Interviewer: A tryptophan sits on a helix at this site on YbeY, an endoribonuclease from Alphaproteobacteria. We have a 94-residue minibinder against it.

The target is MLEIEVDETAWKEVPDPETLLRRAAGATETALGMDLSHAVLTISLATDDEVAQLNKQWRNKTGPTNVLSFPTAPAMPLPPGEPRPLGDIILAAGVVKCEAEQQDKSLEDHLVHLAVHGILHIMDYDHISEAEATRMESLEVDILNVLGIANPYA

The starting binder is MSVTERLKRERLEKAEEYLEEIGKKNPELYELLKEEVERIIAAGVSPPTMGAVVQLLAAFASLAGREGAKVYAEKFRRNIREAERRLREKARSF

Here is the predicted structure of the unmutated complex.
């Protein structure tokens, strides 16, 4: 189950972002061979200021970044039927738009790429080492190809 | 209203529902946990922390009434601190 919150003013240039994000999450779920019907993932399309506050609070970094992901670590077993929260993904409108322009990409394609990247982080993929980065990027390219999006690393 | 404030409000509403369920079984625990949640909110809670609050209250709603209220309240405080520690370890950007 995907929960989506949108600052509609900040993200007005993306028509129907909910459909884009649900397709991105579905393609990622399929590529990972996972059944997420009993889980909850939250994606927030937010402002630069909101992301900057979280970036400072949680990573001690000044300013916004394009996407932040916060995997949820369960502390206790949940009651039967209660969906398991996987985490939060939060994207900064201004940063994402600026990057899309600088990289000569549509805003929609860049948004979807960053959402896929955030979901993979929630699912415990990382890019700290060169080997991890290569594996994660390869998986992202495959997922984006299913979505009709050109390889962002080419 | 900002996206992060809407998300915090929605999660607070969910937390209040679970607190009411806990209160039906253990009124003293309700009062202690309500105080803990209010303290967290006053400290400037973020959406990820409020998510951890909701998850713990859901679990406690199924367990309330097995142990004394002060034991559960201490478990709540300890588990929130651990959840925030893990969030800090695992927070990532691109």
């Amino acid at each position: 189950m995907l929960e989506i919150e949108v600052d509609e003013t900040a993200w007005k240039e993306v028509p129907d972002p909910e459909t884009l994000l649900r397709r991105a999450a579905g393609a990622t779920e399929t590529a990972l061979g996972m059944d997420l019907s009993h889980a909850v993932l939250t994606i927030s399309l937010a402002t630069d200021d909101e992301v900057a506050q979280l970036n400072k609070q949680w990573r001690n970094k000044t300013g916004p970044t394009n996407v932040l992901s916060f995997p949820t670590a369960p502390a206790m077993p949940l009651p039967p039927g209660e969906p398991r929260p996987l985490g939060d993904i939060i994207l900064a409108a201004g940063v994402v738009k600026c990057e899309a322009e600088q990289q000569d990409k549509s805003l929609e394609d860049h948004l979807v790429h960053l959402a896929v990247h955030g979901i993979l982080h929630i699912m415990d993929y990382d890019h700290i080492s060169e080997a991890e980065a290569t594996r994660m990027e390869s998986l992202e390219v495959d997922i984006l190809n299913v979505l009709g999006i050109a390889n962002p690393y080419a | 209203m900002s996206v992060t404030e809407r998300l915090k409000r929605e999660r607070l509403e969910k937390a209040e529902e679970y607190l009411e369920e806990i209160g039906k079984k253990n009124p003293e625990l309700y009062e202690l946990l309500k105080e803990e949640v209010e303290r967290i909110i006053a400290a400037g809670v973020s959406p990820p922390t409020m998510g951890a609050v909701v998850q713990l209250l859901a679990a406690f709603a199924s367990l309330a009434g097995r142990e004394g209220a002060k034991v559960y309240a201490e478990k709540f405080r300890r588990n929130i601190r651990e959840a925030e520690r893990r969030l800090r370890e695992k927070a990532r950007s691109f």

Designer: That is the target's Trp58. All structures and binding effects here are computed, not measured. Each trial makes substitutions in the binder and is compared with the reference, the best design so far.

Interviewer: I'm worried Pro48→Lys with Gln55→Met might wreck binding. Should I be?

Designer: Yes, predicted binding worsens greatly. Pro48 rests against the target's Phe70. Lysine keeps that contact and forms a salt bridge with target Asp88, but also lies against Trp58, and putting a charge among aromatic rings may be costly. Met55 trades the target's Leu78 for Thr72. Either could be responsible.

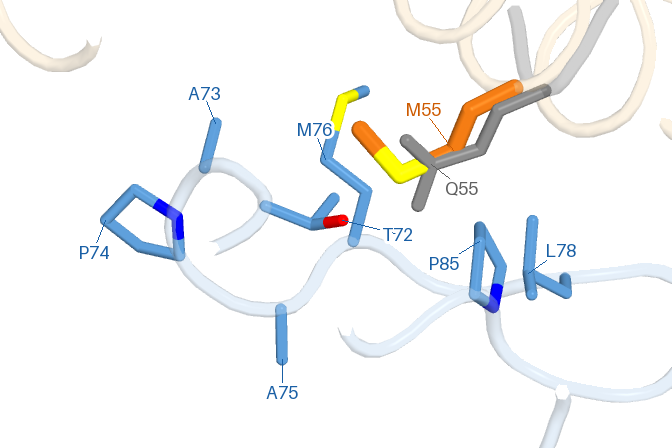
Gln55→Met near target Thr72, Leu78 and Pro85, with the old side chain gray, the new one orange and target residues blue. Each close-up shows one of several predicted models, with close polar atoms joined by dashes; the text counts only contacts that most of the models share.

Interviewer: How do Leu7→Ala and Leu87→Lys alter recognition?

Designer: Predicted recognition deteriorates sharply, and the binder has no reliable placement. Leu7 lies against the target's Thr42, and Leu87 against its Trp58 and Phe70. Shrinking one leucine and charging the other plausibly weakens both hydrophobic contacts.

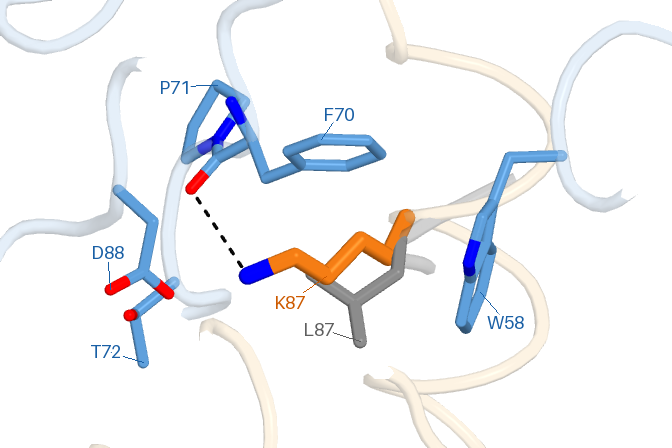
Leu87→Lys with target Trp58 and Phe70.

Interviewer: Are Val3→Ala and Leu87→Tyr likely to make it stickier?

Designer: No, it is predicted to be about as sticky, so the reference stays. Alanine keeps most of valine's contacts around the target's Glu5 to Asp7, though it loses Ser44 and a backbone hydrogen bond to Glu50. Tyr87 still meets target Trp58 and Phe70, suggesting that a ring can replace leucine there.

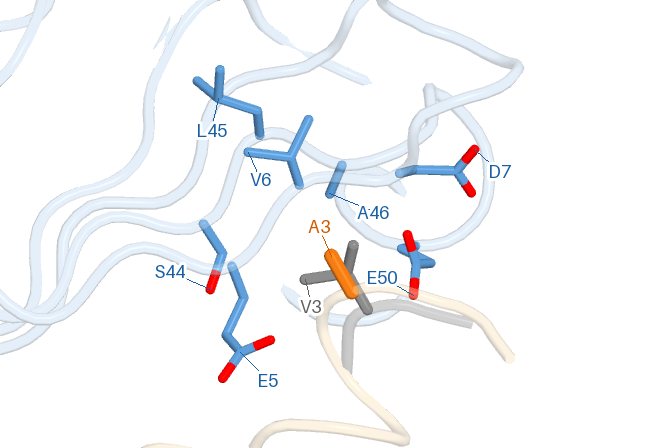
Val3→Ala beside target Glu5, Val6, Asp7 and Ala46.

Interviewer: Should Ser2→Glu and Phe94→Gly go into affinity maturation?

Designer: No, they are predicted to undermine binding. Ser2's hydrogen bond to target Glu50 gives way to neighbouring negative charges. Phe94 nestles among the target's His113, Leu114, His117 and Tyr153, whereas glycine offers just a backbone hydrogen bond to Val67. Repulsion and lost burial could both contribute.

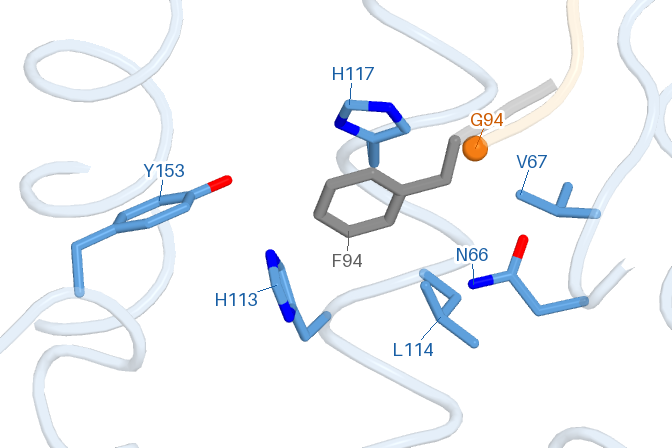
Phe94→Gly near target Val67, His113, Leu114 and His117.

Interviewer: Determine whether binding rises after Val3→Tyr and Thr4→Lys.

Designer: No, predicted binding falls steeply, with no dependable binding arrangement. Val3 fits against the target's Val6, Ser44 and Ala46, where tyrosine may be too large. Lysine might seem suited to target Glu50, but it removes the short hydroxyl side chain with which Thr4 hydrogen-bonds there.

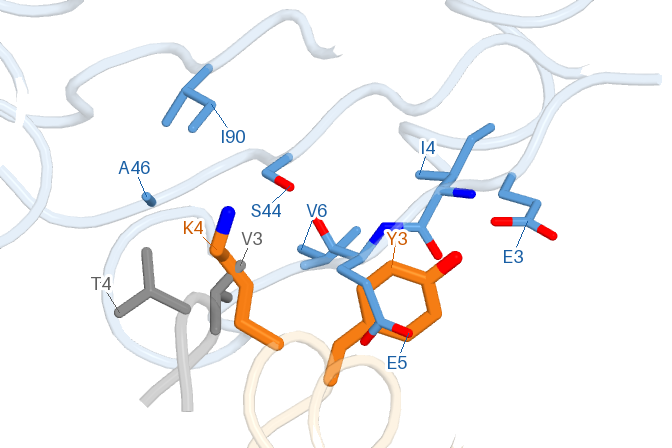
Val3→Tyr and Thr4→Lys near target Glu5, Ser44 and Ala46, with the variant laid onto the earlier design's pose.

Interviewer: True or false: Leu87→Ile with Ala91→Asp makes a weaker binder.

Designer: True, much weaker in the predictions. Leu87 and Ala91 cover the target's Trp58, Arg59 and Phe70, yet neither replacement keeps a stable contact. The binder's Arg92 also loses its backbone hydrogen bond to target Ser69. A carboxylate beside Phe70 may be unwelcome, though this pair cannot settle that.

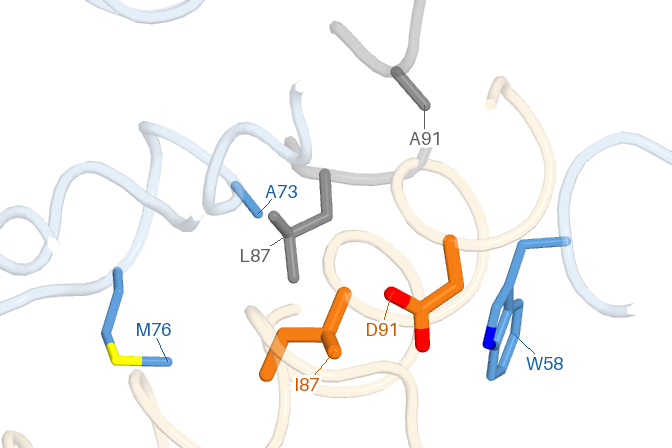
Ala91→Asp and Leu87→Ile with target Trp58, Ala73 and Met76, the old binder laid onto the new pose.

Interviewer: Should I worry that Ser46→Ala and Phe94→Ile might wreck binding?

Designer: Yes, the predicted loss is large. Ala46 touches the target's Trp58 but cannot make serine's hydrogen bond. Ile94 keeps target Leu114 and His117 and reaches Asn66 and Val67, while losing His113 and Tyr153. The variant with no side chain at 94 suffers less, so I suspect the lost serine matters.

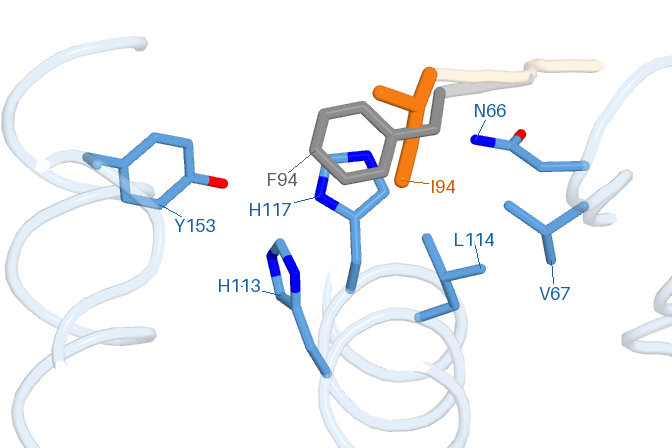
Phe94→Ile among target Asn66, Val67, Leu114 and His117.

Interviewer: What do Glu10→Asp and Phe94→Tyr do to recognition?

Designer: Predicted recognition is essentially unchanged, and neither is kept. Asp10 still holds a negative charge near the target's Glu5. Tyr94 preserves the ring's contacts and adds hydrogen bonds to target His113 and Tyr153, which may only repay the cost of taking its hydroxyl out of water.

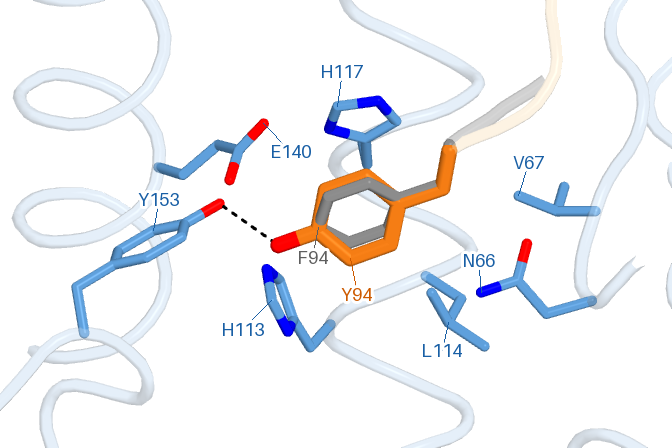
Phe94→Tyr among target His113, His117 and Tyr153.

Interviewer: Is the binder likely to be stickier with Thr4→Tyr and Arg6→Lys?

Designer: No, it is expected to be far less sticky. Tyr4 reaches the target's Leu54 and Ile90, but its hydrogen bonding to Glu50 shifts, and the binder's Val3 leaves target Ala46. Lys6 keeps the salt bridge to target Glu5 while losing arginine's hydrogen bond to the Val6 backbone. Precise fit seems to matter more here than added surface.

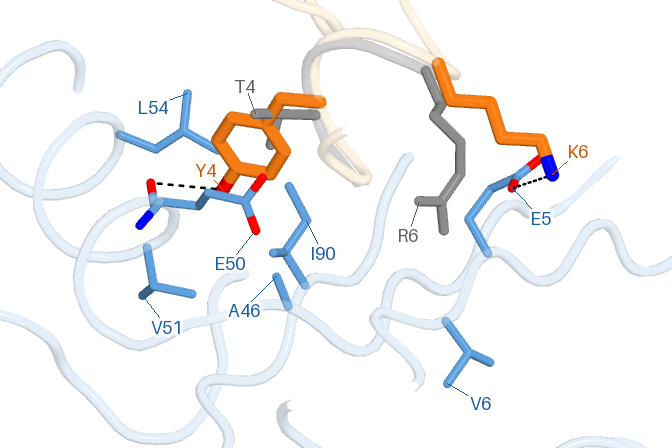
Thr4→Tyr and Arg6→Lys near target Glu5, Val6, Glu50 and Leu54.

Interviewer: Do Gly51→Met, Arg86→Tyr and Ser93→Asp belong in affinity maturation?

Designer: Yes, together they boost predicted binding, and this becomes the reference. Met51 reaches the target's Pro85, where glycine had no lasting contact. Arg86 touched only target Ala73, while tyrosine lies along Pro71 to Pro74, a proline-rich stretch that suits a flat ring. Asp93 stays against target Thr65 and adds a salt bridge to Arg59. Each could help, but none is tested alone.

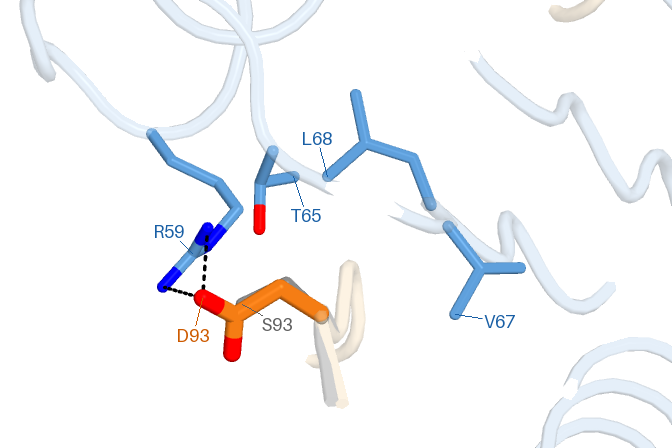
Ser93→Asp beside target Arg59 and Thr65.

Interviewer: Determine whether binding rises with Glu10→Gln, Gln55→Leu and Ala58→Leu.

Designer: No, predicted binding stays level, so the reference stands. Gln10 replaces a like-charge encounter with a hydrogen bond to target Glu5. The binder's Leu58 spreads over the target's Leu78, Pro79 and Glu82, but Leu55 gives up glutamine's hydrogen bond to the backbone of target Pro77. Gains and losses may cancel.

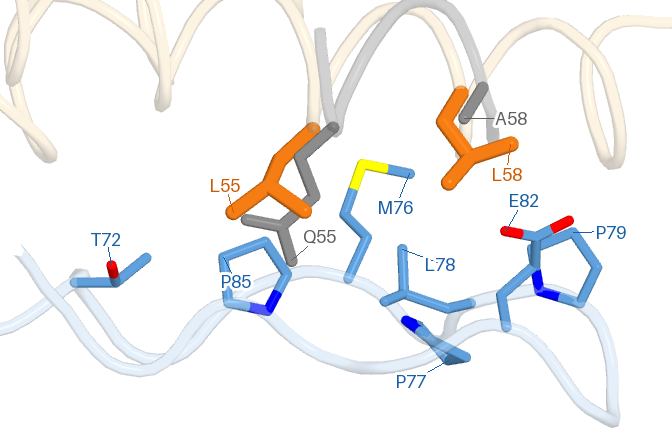
Gln55→Leu and Ala58→Leu along target Pro77, Leu78, Pro79 and Glu82.

Interviewer: True or false: Leu56→Asn with Ala64→Glu weakens binding.

Designer: False, predicted binding strengthens, and this is the new reference. Asn56 keeps leucine's contact with target Met76 but loses Pro77, while the binder's Ser62 regains target Pro79. Position 64 makes no consistent contact before or after. The contacts don't readily explain the gain.

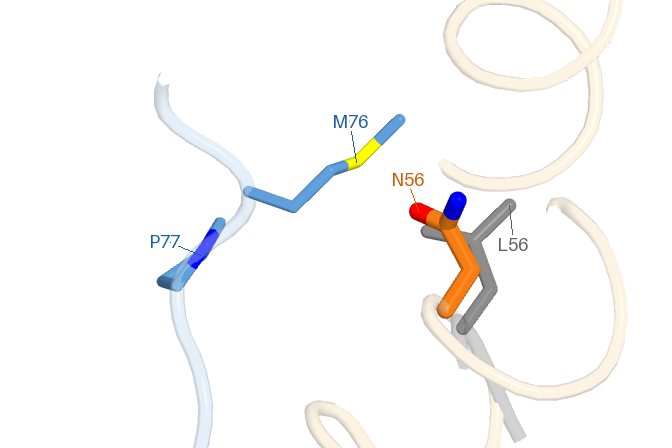
Leu56→Asn beside target Met76 and Pro77.

Interviewer: I'm worried about Ser2→Gly, Gly65→Leu and Gly68→Pro. Could they wreck binding?

Designer: No, they leave predicted binding much as it is and are not carried forward. Gly2 only grazes the target's Glu50, so serine's hydrogen bond looks dispensable. Binder loop positions 65 and 68 hold no contact with the target in either version.

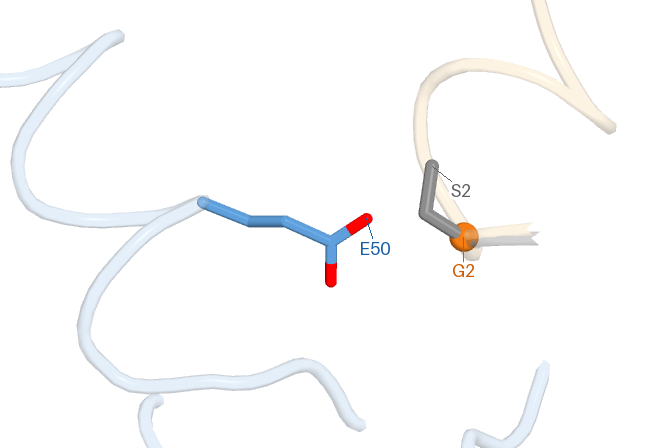
Ser2→Gly beside target Glu50.

Interviewer: How does Leu87→Ile with Ala91→Ser change recognition?

Designer: It barely shifts in the predictions, so the reference remains. Ile87 keeps the target's Trp58 and Phe70, and Ser91 keeps its Arg59 and Phe70. That points to Asp91 as the likelier problem in the earlier isoleucine trial, although the reference has changed since.

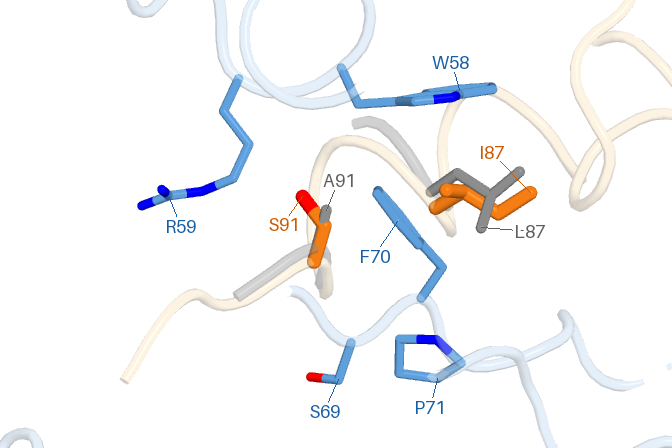
Leu87→Ile and Ala91→Ser against target Trp58, Arg59 and Phe70.

Interviewer: Are Val3→Arg, Leu7→Arg and Ser46→Ala likely to make it stickier?

Designer: No, far less sticky by prediction. Arg3 abandons valine's niche for salt bridges with target Glu8 and Glu18, and Arg7 leaves target Thr42 and pairs with Glu5. The binder's Thr4 loses its hydrogen bonds to target Glu50, its Arg6 loses the salt bridge, and Ala46 scarcely reaches target Trp58. The new charges seem to pull the first helix out of position.

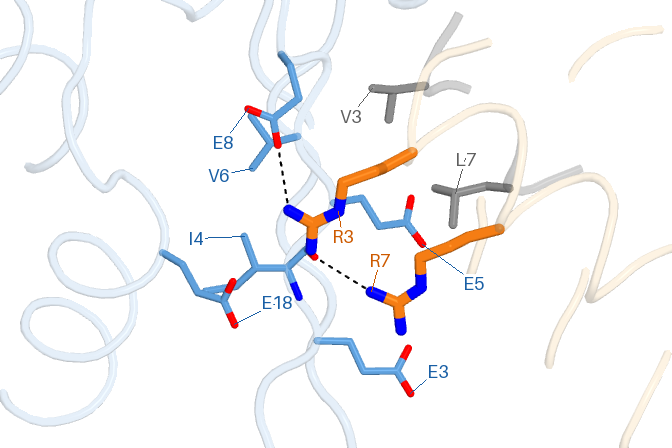
Val3→Arg and Leu7→Arg near target Glu5, Glu8 and Glu18, with the old binder laid onto the new pose.

Interviewer: Which design is best overall?

Designer: The one carrying Gly51→Met, Leu56→Asn, Ala64→Glu, Arg86→Tyr and Ser93→Asp. It is predicted to bind far better than the start, with a confidently modelled interface.

Its sequence is MSVTERLKRERLEKAEEYLEEIGKKNPELYELLKEEVERIIAAGVSPPTMMAVVQNLAAFASLEGREGAKVYAEKFRRNIREAERYLREKARDF

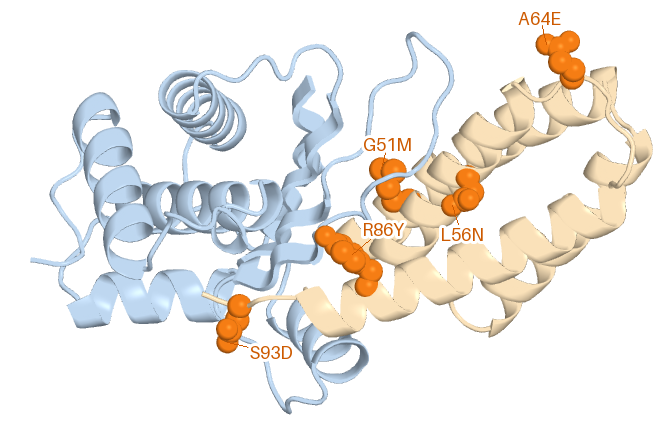
The final complex, with the target pale blue, the binder pale orange and side chains that differ from the start as orange spheres.

Interviewer: So what does this target want from a binder?

Designer: Around the target's Trp58 and Phe70, the predictions favor Leu, Ile or Tyr at binder position 87, a small neutral residue at 91, and keeping Ser46 and Pro48. Its histidine-lined pocket suits an aromatic ring at 94. Near its Glu5 and Glu50, they favor a small hydrophobic residue at 3, with Thr4, Arg6 and Leu7 retained.

They also favor Met51 and Tyr86 against the target's proline-rich loop together with Asp93 beside its Arg59, and the pairing of Asn56 with Glu64. Since the substitutions come in groups, the cautions are inferences: avoid bulk at 3 and 4, and charges at 48, 87 and 91. A new salt bridge is unlikely to pay if it displaces contacts that already fit.